Researcher: The target is the PRD domain-containing protein from Anaerostipes hadrus.

Target sequence: MNQITELINTVLQIVRIHFKIDLNEESISYERFLTHLKFFAARVFDHMEYKDTMQEIYKVMVEQNENAFSGVKKIAEYIKKQYNYKLTIDEQLYLLIHIKRILDEQTK

Starting minibinder: MPEESEDSRDPREFFERYYRRLLSPLAAFLRRAAEETGDPRDRREILRMIERIEDIIERSHDPAELARMVLEALNFIEDVV

This is the structural model for those sequences.
Amino acid sequence: MNQITELINTVLQIVRIHFKIDLNEESISYERFLTHLKFFAARVFDHMEYKDTMQEIYKVMVEQNENAFSGVKKIAEYIKKQYNYKLTIDEQLYLLIHIKRILDEQTK
Amino acid sequence: MPEESEDSRDPREFFERYYRRLLSPLAAFLRRAAEETGDPRDRREILRMIERIEDIIERSHDPAELARMVLEALNFIEDVV
């Protein structure tokens, strides 16, 4: 199985299980998240790290979105354990934004 | 008599610098988002937001205007990115 496909599917499964939700694969939010995950996976396997530029914004966003951030932490644990890759702040922020949007759509 | 820098005591200048400092990273973050979107309409909207941010960074010295742009950029990210 393609390593990129395995990573993407596992991250999606972490979101489903951790938040106890079904992902609407027809939604724009899912499409955007999936597109981001493809670029994210490529960076993990090529070991290409983003420069951290968003430290101050990150602190505020995490504080205001602790539930969504708990999912980001689970993903970070998986990626570190499976691929020995530590997420940068900017990568965590991208994940947080996508997960928050998906969660907001689930709770109406 | 010793003279003191007015910059360290001016609350207005402090908040101007604070909010301006947040806007440059937001523009950089949005540039990466524009590179990673597969939707041309989303890309055009992202580029337009970057343009607004860069314009405000260059011309504004009003902390309230800078703060509003920060909030607009964050809301935009939540909606489009």
């Amino acid at each position: 199985m393609n390593q990129i496909t395995e990573l993407i599917n596992t991250v999606l499964q972490i979101v489903r299980i951790h938040f106890k939700i079904d992902l609407n694969e027809e939604s724009i939010s899912y499409e955007r998240f999936l597109t981001h995950l493809k670029f994210f996976a490529a960076r993990v396997f090529d070991h290409m790290e983003y420069k951290d530029t968003m430290q101050e914004i990150y602190k505020v966003m995490v504080e205001q979105n602790e539930n969504a951030f708990s999912g980001v932490k689970k993903i970070a644990e998986y990626i570190k354990k499976q691929y020995n890759y530590k997420l940068t702040i900017d990568e965590q922020l991208y994940l947080l934004i996508h997960i928050k949007r998906i969660l907001d759509e689930q709770t109406k | 008599m010793p003279e003191e820098s007015e910059d360290s005591r001016d609350p207005r200048e402090f908040f101007e610098r604070y909010y301006r400092r947040l806007l440059s990273p937001l523009a950089a973050f949005l540039r990466r988002a524009a590179e990673e979107t597969g939707d041309p309409r989303d890309r055009r909207e992202i580029l337009r937001m970057i343009e607004r941010i860069e314009d405000i960074i260059e011309r504004s010295h009003d902390p309230a205007e800078l703060a509003r742009m920060v909030l607009e950029a964050l809301n935009f990210i939540e909606d489009v990115v």

Every structure and every verdict on binding here is computed; none has been measured. What does F29W do to the strength of the complex?

Modeller: It is predicted to strengthen it. Position 29 is in the binder's helix 1, where F29 packs on target M54, L93, Y94 and I97 and makes a backbone hydrogen bond to Y94. W29 keeps all of that, also touches D90, and its side chain hydrogen-bonds to D90's backbone. The larger, still aromatic side chain probably helps by covering more surface. The reference now carries W29.

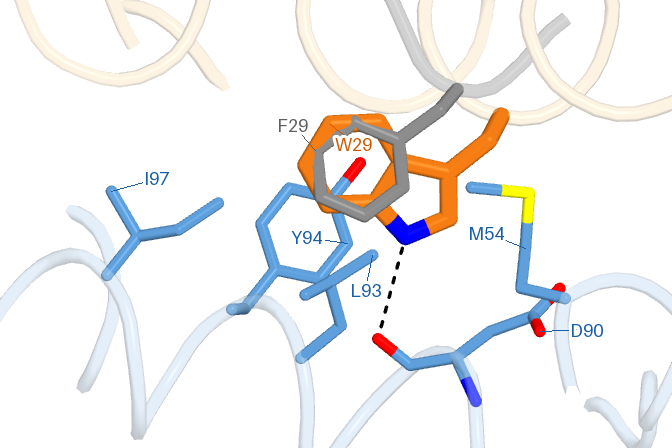
F29W in close-up, with the old side chain gray, the new one orange and target residues M54, D90, L93, Y94 and I97 blue. The close-ups each come from a single predicted structure, whose polar contacts are dashed; the description keeps to bonds found in a majority of the models.

Researcher: Does I77M improve complementarity at the interface with the target?

Modeller: Yes, binding is predicted to improve. I77, in the binder's helix 3, packs on target I97 and makes a backbone hydrogen bond to R101. M77 keeps both contacts and adds packing on L93. A longer nonpolar side chain plausibly reaches more of this greasy surface. M77 joins W29 in the reference.

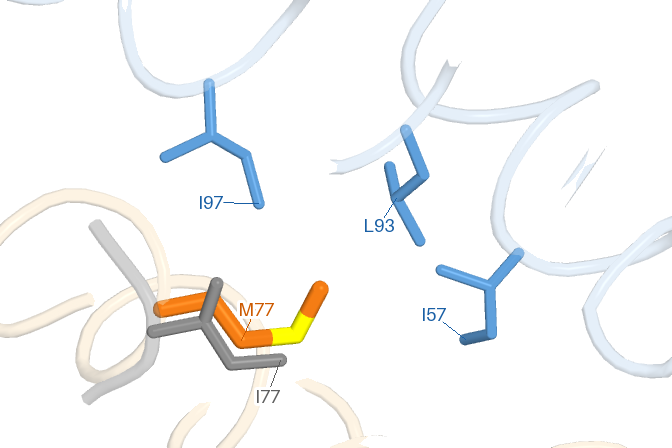
I77M beside target residues I57, L93 and I97.

Researcher: Is the triple variant L22F, L26M, E36R likely to strengthen binding?

Modeller: No, it probably weakens it, and by a large margin. All three positions are in helix 1. In the reference, L22 packs on target E56 and I57, L26 packs on M54, and E36 packs on F39, pairs with the charge of R43 and hydrogen-bonds to Y50. The variant gets no trustworthy placement, so its new contacts can't be read. E36R would put a positive charge where the binder had faced R43 with a negative one, a likely problem, but the three substitutions are not separated. The reference stays as it was.

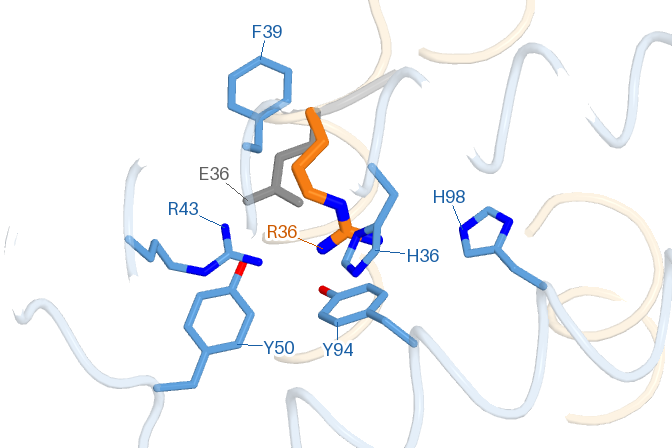
E36R, laid onto the earlier design's pose, near target residues H36, F39, R43, Y50, Y94 and H98.

Researcher: I'm planning to introduce L22A, A33L and D79E together. What happens to binding?

Modeller: Binding is predicted to decrease sharply. In helix 1, L22 packs on target E56 and I57, while A22 has only marginal contact with them. A33, also in helix 1, packs on Y94 and makes a backbone hydrogen bond to it; L33 keeps only the packing. In helix 3, D79 and E79 make the same backbone hydrogen bond to target R32. V81 gains packing on I97 and H98, which doesn't rescue the variant. The small alanine at 22 may leave a nonpolar patch uncovered, but the blame can't be assigned. None of the three is kept.

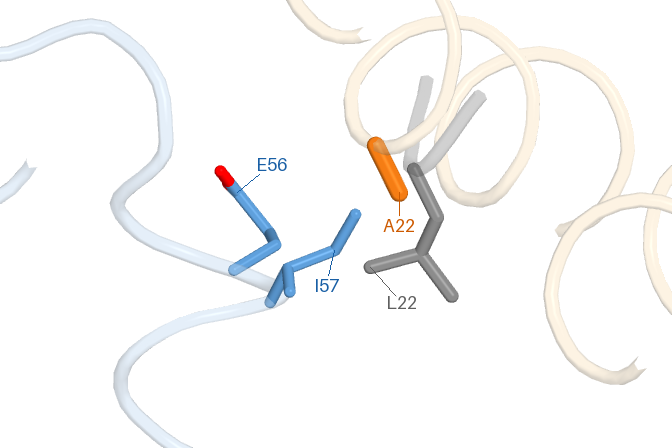
L22A beside target residues E56 and I57.

Researcher: Assess whether the W29R, R32Y variant is likely to gain or lose affinity for the target.

Modeller: Likely to lose affinity, heavily. Both residues are in helix 1. W29 covers target M54, D90, L93, Y94 and I97, and binder R32 packs on Y50 and forms a salt bridge with D90. The modelling finds no dependable pose for the variant. R29 would bring charge to a largely nonpolar patch, and Y32 would give up the charge that pairs with D90; either could hurt, and the pair doesn't show which matters more. W29 and R32 remain.

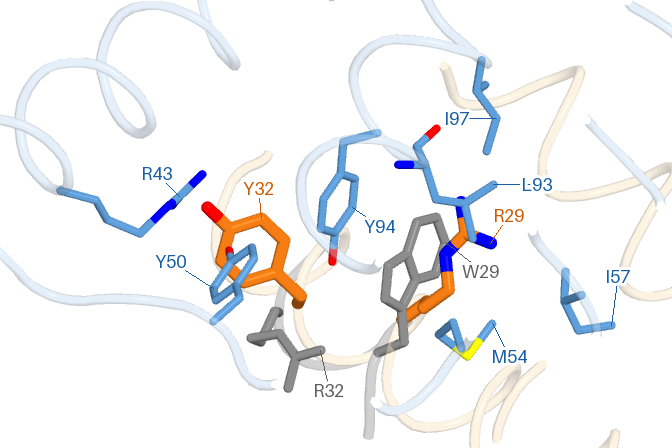
W29R and R32Y, laid onto the earlier design's pose, near target residues R43, Y50, M54, I57, L93, Y94 and I97.

Researcher: What does L74P do to the strength of the complex?

Modeller: It is predicted to weaken it greatly. L74 is in helix 3 and packs on target I57 and M61. With P74, the complex can't be placed reliably. Proline is poorly tolerated within helices, so the substitution may disturb the helix itself as well as remove leucine's packing. L74 stays in the reference.

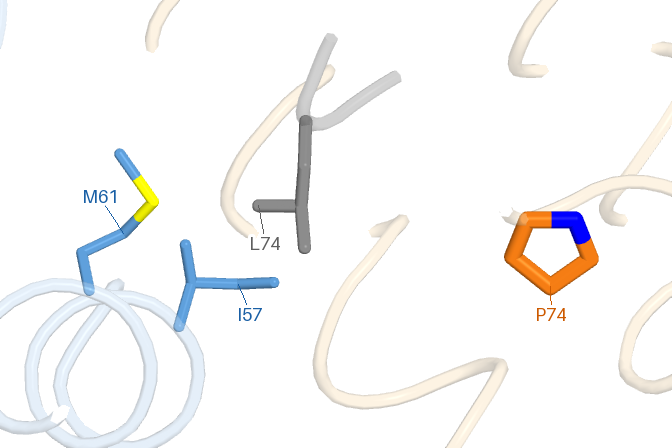
L74P, laid onto the earlier design's pose, near target residues I57 and M61.

Researcher: Does the combination W29F, E78F, V80H improve complementarity at the interface with the target?

Modeller: Yes, binding is predicted to improve. F29 keeps W29's packing and the backbone hydrogen bond to target Y94, but not the side-chain bond to D90's backbone. In helix 3, E78 packs on M61 and K100 and has a salt bridge with K100; F78 gives up that charge pair, keeps the packing and adds I97. Residue 80, also in helix 3, has only slight contact with target R32 and R101 either way. A33 loses its contacts with Y94. The extra nonpolar contact from F78 may outweigh these losses, though no single substitution can be credited. The reference now has F29, F78 and H80, alongside M77.

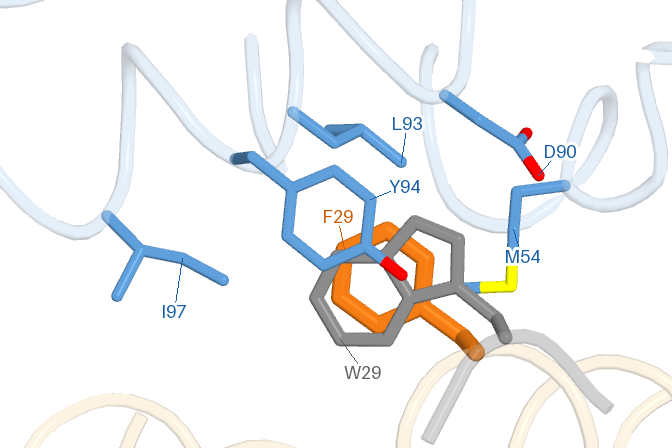
W29F beside target residues M54, D90, L93, Y94 and I97.

Researcher: Is F29Q likely to strengthen binding?

Modeller: No, it probably weakens it, by a wide margin. F29 packs on target M54, D90, L93, Y94 and I97, and its backbone hydrogen-bonds to Y94. Q29 yields no pose worth reading. This is a single substitution, so the predicted loss belongs to it: a polar, non-aromatic side chain seems a poor match for this mostly greasy site. F29 stays.

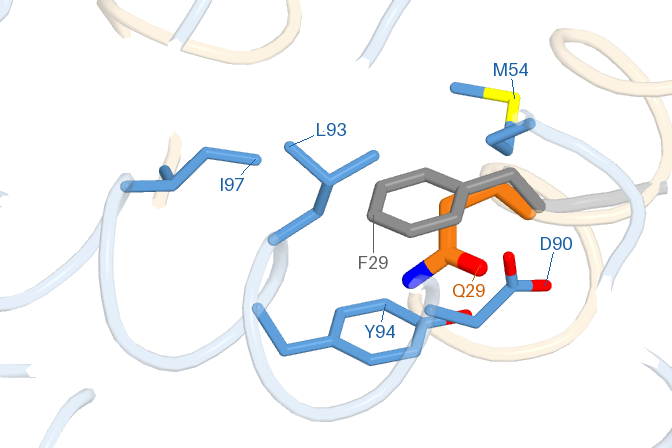
F29Q, laid onto the earlier design's pose, near target residues M54, D90, L93, Y94 and I97.

Researcher: I'm planning to introduce P25Q, F29L and E36D, all in helix 1. What happens to binding?

Modeller: Binding is predicted to decrease by a large amount. P25 packs on target T53; Q25 gains hydrogen bonds to the backbones of T53, E56 and I57 and to E56 itself, plus packing on M54 and I57. L29 keeps most of F29's contacts but loses I97. D36 keeps E36's packing on F39 and salt bridge with R43. L26 no longer packs on M54. The loss of the aromatic ring at 29 may contribute, but these contacts don't account for so large a drop. The reference is unchanged.

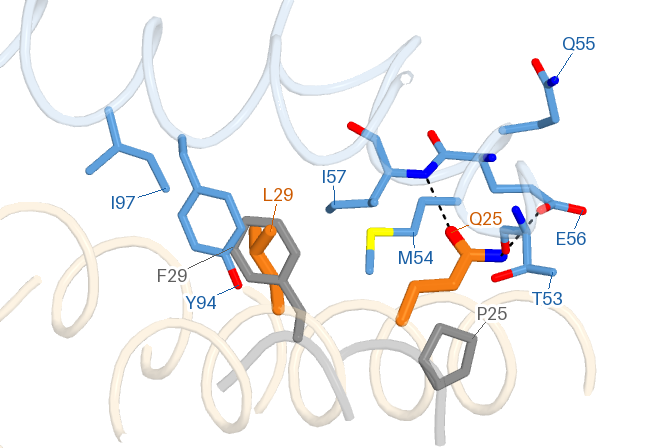
F29L and P25Q near target residues T53, M54, Q55, E56, I57, Y94 and I97.

Researcher: Assess whether the F29H variant is likely to gain or lose affinity for the target.

Modeller: Likely to lose affinity, and by a lot. F29's packing across target M54, D90, L93, Y94 and I97 is what the substitution puts at stake, and H29 gives no reliable pose. Histidine is aromatic but smaller and more polar than phenylalanine, so a ring alone is probably not enough here. F29 is retained.

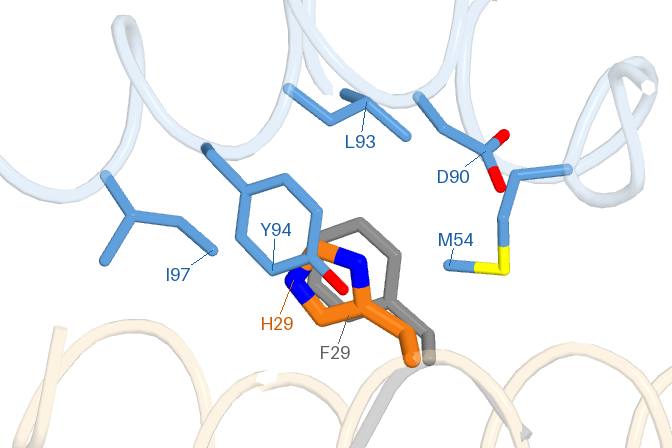
F29H, laid onto the earlier design's pose, near target residues M54, D90, L93, Y94 and I97.

Researcher: What does P25G do to the strength of the complex?

Modeller: It is predicted to strengthen it. P25 packs on target T53 from helix 1; G25 replaces that packing with a backbone hydrogen bond to T53. Nearby, A28 now packs on T53, and binder R32 hydrogen-bonds to K51's backbone. M77 gains M54, while L26 loses I57 and R32 no longer packs on D90. Glycine's small size probably allows the closer backbone contact. G25 enters the reference.

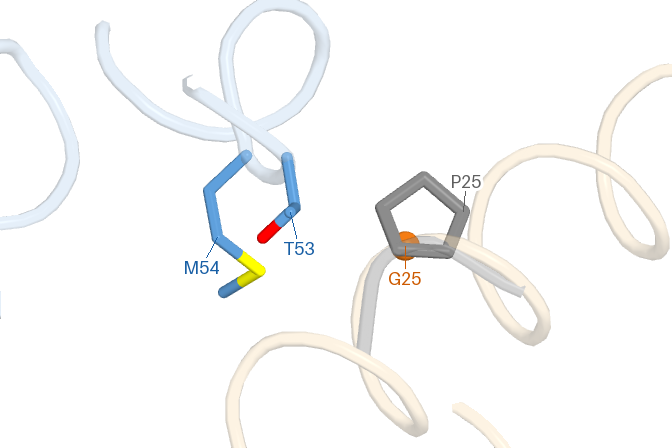
P25G beside target residues T53 and M54.

Researcher: Does the combination F29N, E36D, V81I improve complementarity at the interface with the target?

Modeller: No, binding is predicted to worsen markedly. F29 covers the M54, L93 and I97 patch; E36 packs on target F39, pairs with R43 and hydrogen-bonds to Y50; V81, at the binder's C-terminal end, packs on I97 and makes a backbone hydrogen bond to R101. The variant has no pose firm enough to compare. N29 is small and polar, a likely liability on that patch, but the separate effects of D36 and I81 remain unknown. All three reference residues stay.

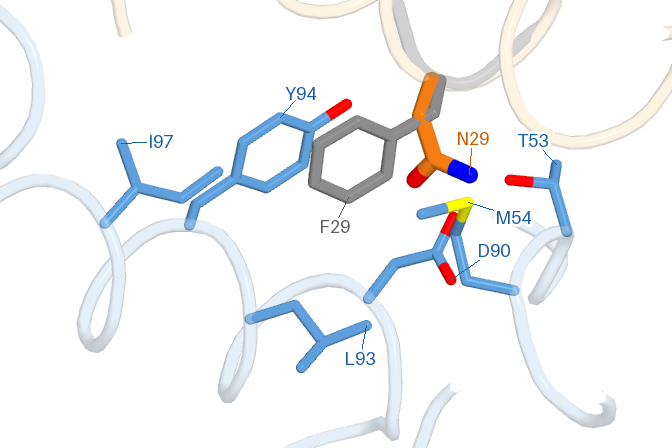
F29N, laid onto the earlier design's pose, near target residues T53, M54, D90, L93, Y94 and I97.

Researcher: Is the L22I, L26M variant likely to strengthen binding?

Modeller: Yes, likely. In helix 1, L22 packs on target E56, and I22 packs on both E56 and I57. L26 and M26 both pack on M54. M77 loses its packing on M61. Both substitutions keep the side chains nonpolar, which suits M54 and I57, but the gain can't be divided between them. I22 and M26 are carried forward.

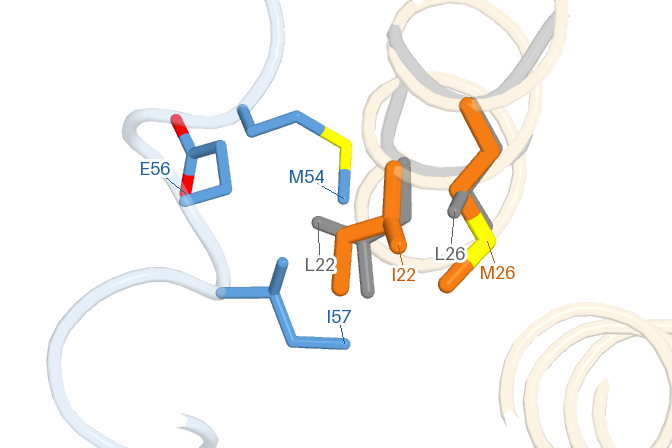
L22I and L26M beside target residues M54, E56 and I57.

Researcher: I'm planning to introduce R21K and D79E. What happens to binding?

Modeller: Binding is predicted to stay put. In helix 1, R21 has a salt bridge with target E56; K21 keeps it and also packs on E56. In helix 3, residue 79 keeps its backbone hydrogen bond to target R32. Each substitution preserves charge, which probably explains the small effect. The reference keeps R21 and D79.

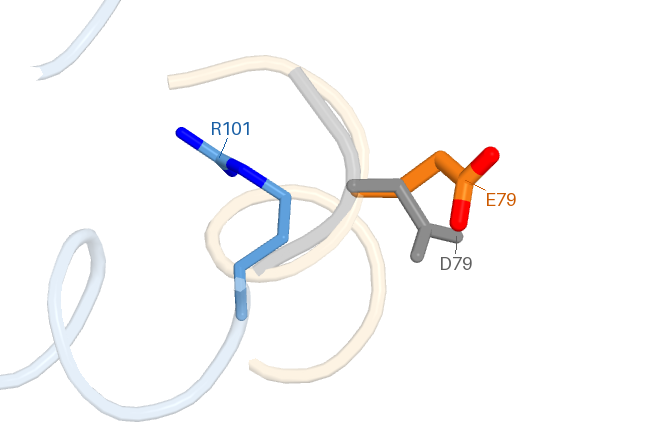
D79E beside target residue R101.

Researcher: Assess whether the V81N variant is likely to gain or lose affinity for the target.

Modeller: Likely to lose affinity, severely. V81 packs on target I97 and makes a backbone hydrogen bond to R101. N81 leaves the model without a credible pose. Replacing a nonpolar side chain with a polar one beside I97 is the probable weakness, and here the substitution stands alone. V81 stays.

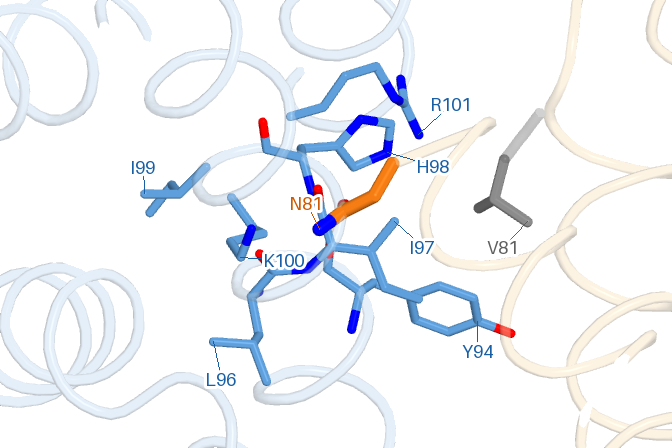
V81N, laid onto the earlier design's pose, near target residues Y94, L96, I97, H98, I99, K100 and R101.

Researcher: What does D79E do to the strength of the complex on its own?

Modeller: Nothing notable is predicted. D79 and E79 make the same backbone hydrogen bond to target R32, and both side chains are acidic, so little of importance seems to change. The reference keeps D79.

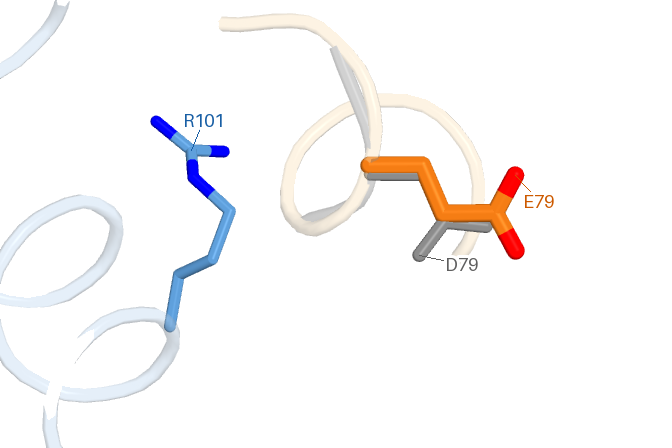
D79E, as a single substitution, beside target residue R101.

Researcher: Which design is best overall, and what does this target want from a binder?

Modeller: The best is the reference with I22, G25, M26, F29, M77, F78 and H80, predicted to bind far better than the starting design.

Final sequence: MPEESEDSRDPREFFERYYRRILSGMAAFLRRAAEETGDPRDRREILRMIERIEDIIERSHDPAELARMVLEALNFMFDHV

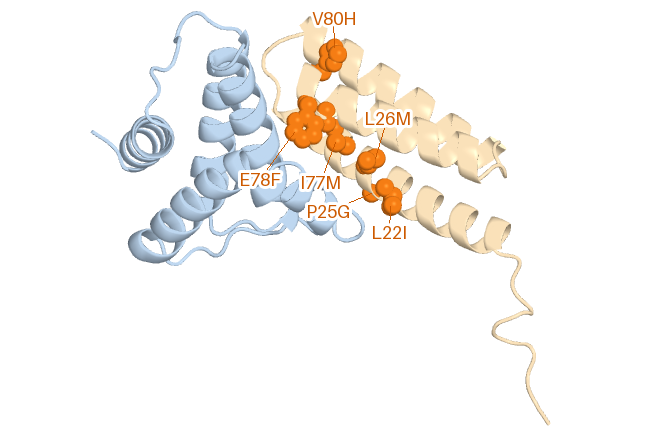
The whole final complex, with the target pale blue, the binder pale orange and the side chains that differ from the start shown as orange spheres.

Modeller: The predictions favor a large, nonpolar aromatic residue at binder position 29, over target M54, L93, Y94 and I97. Both F and W appear in improved designs; Q and H fail on their own, and R, N and L fail in combinations. Around it, they favor nonpolar side chains at 22, 26, 74 and 77, with M77 supported by a single substitution and I22 with M26 only as a pair. Proline at 74 is to be avoided.

At 25, glycine is favored beside T53. At 78, phenylalanine looks useful near M61, I97 and K100, though it arrived with other changes. At 81, valine suits I97 and asparagine does not; isoleucine is unresolved.

Charge matters around the edge. A positive residue at 21 faces E56, R32 pairs with D90, and an acid at 36 faces R43. Swapping R21 for K looks tolerable, as does D79 for E. Replacing R32 or E36 was only modelled in failing combinations, so keeping them is the cautious choice, not a proven need.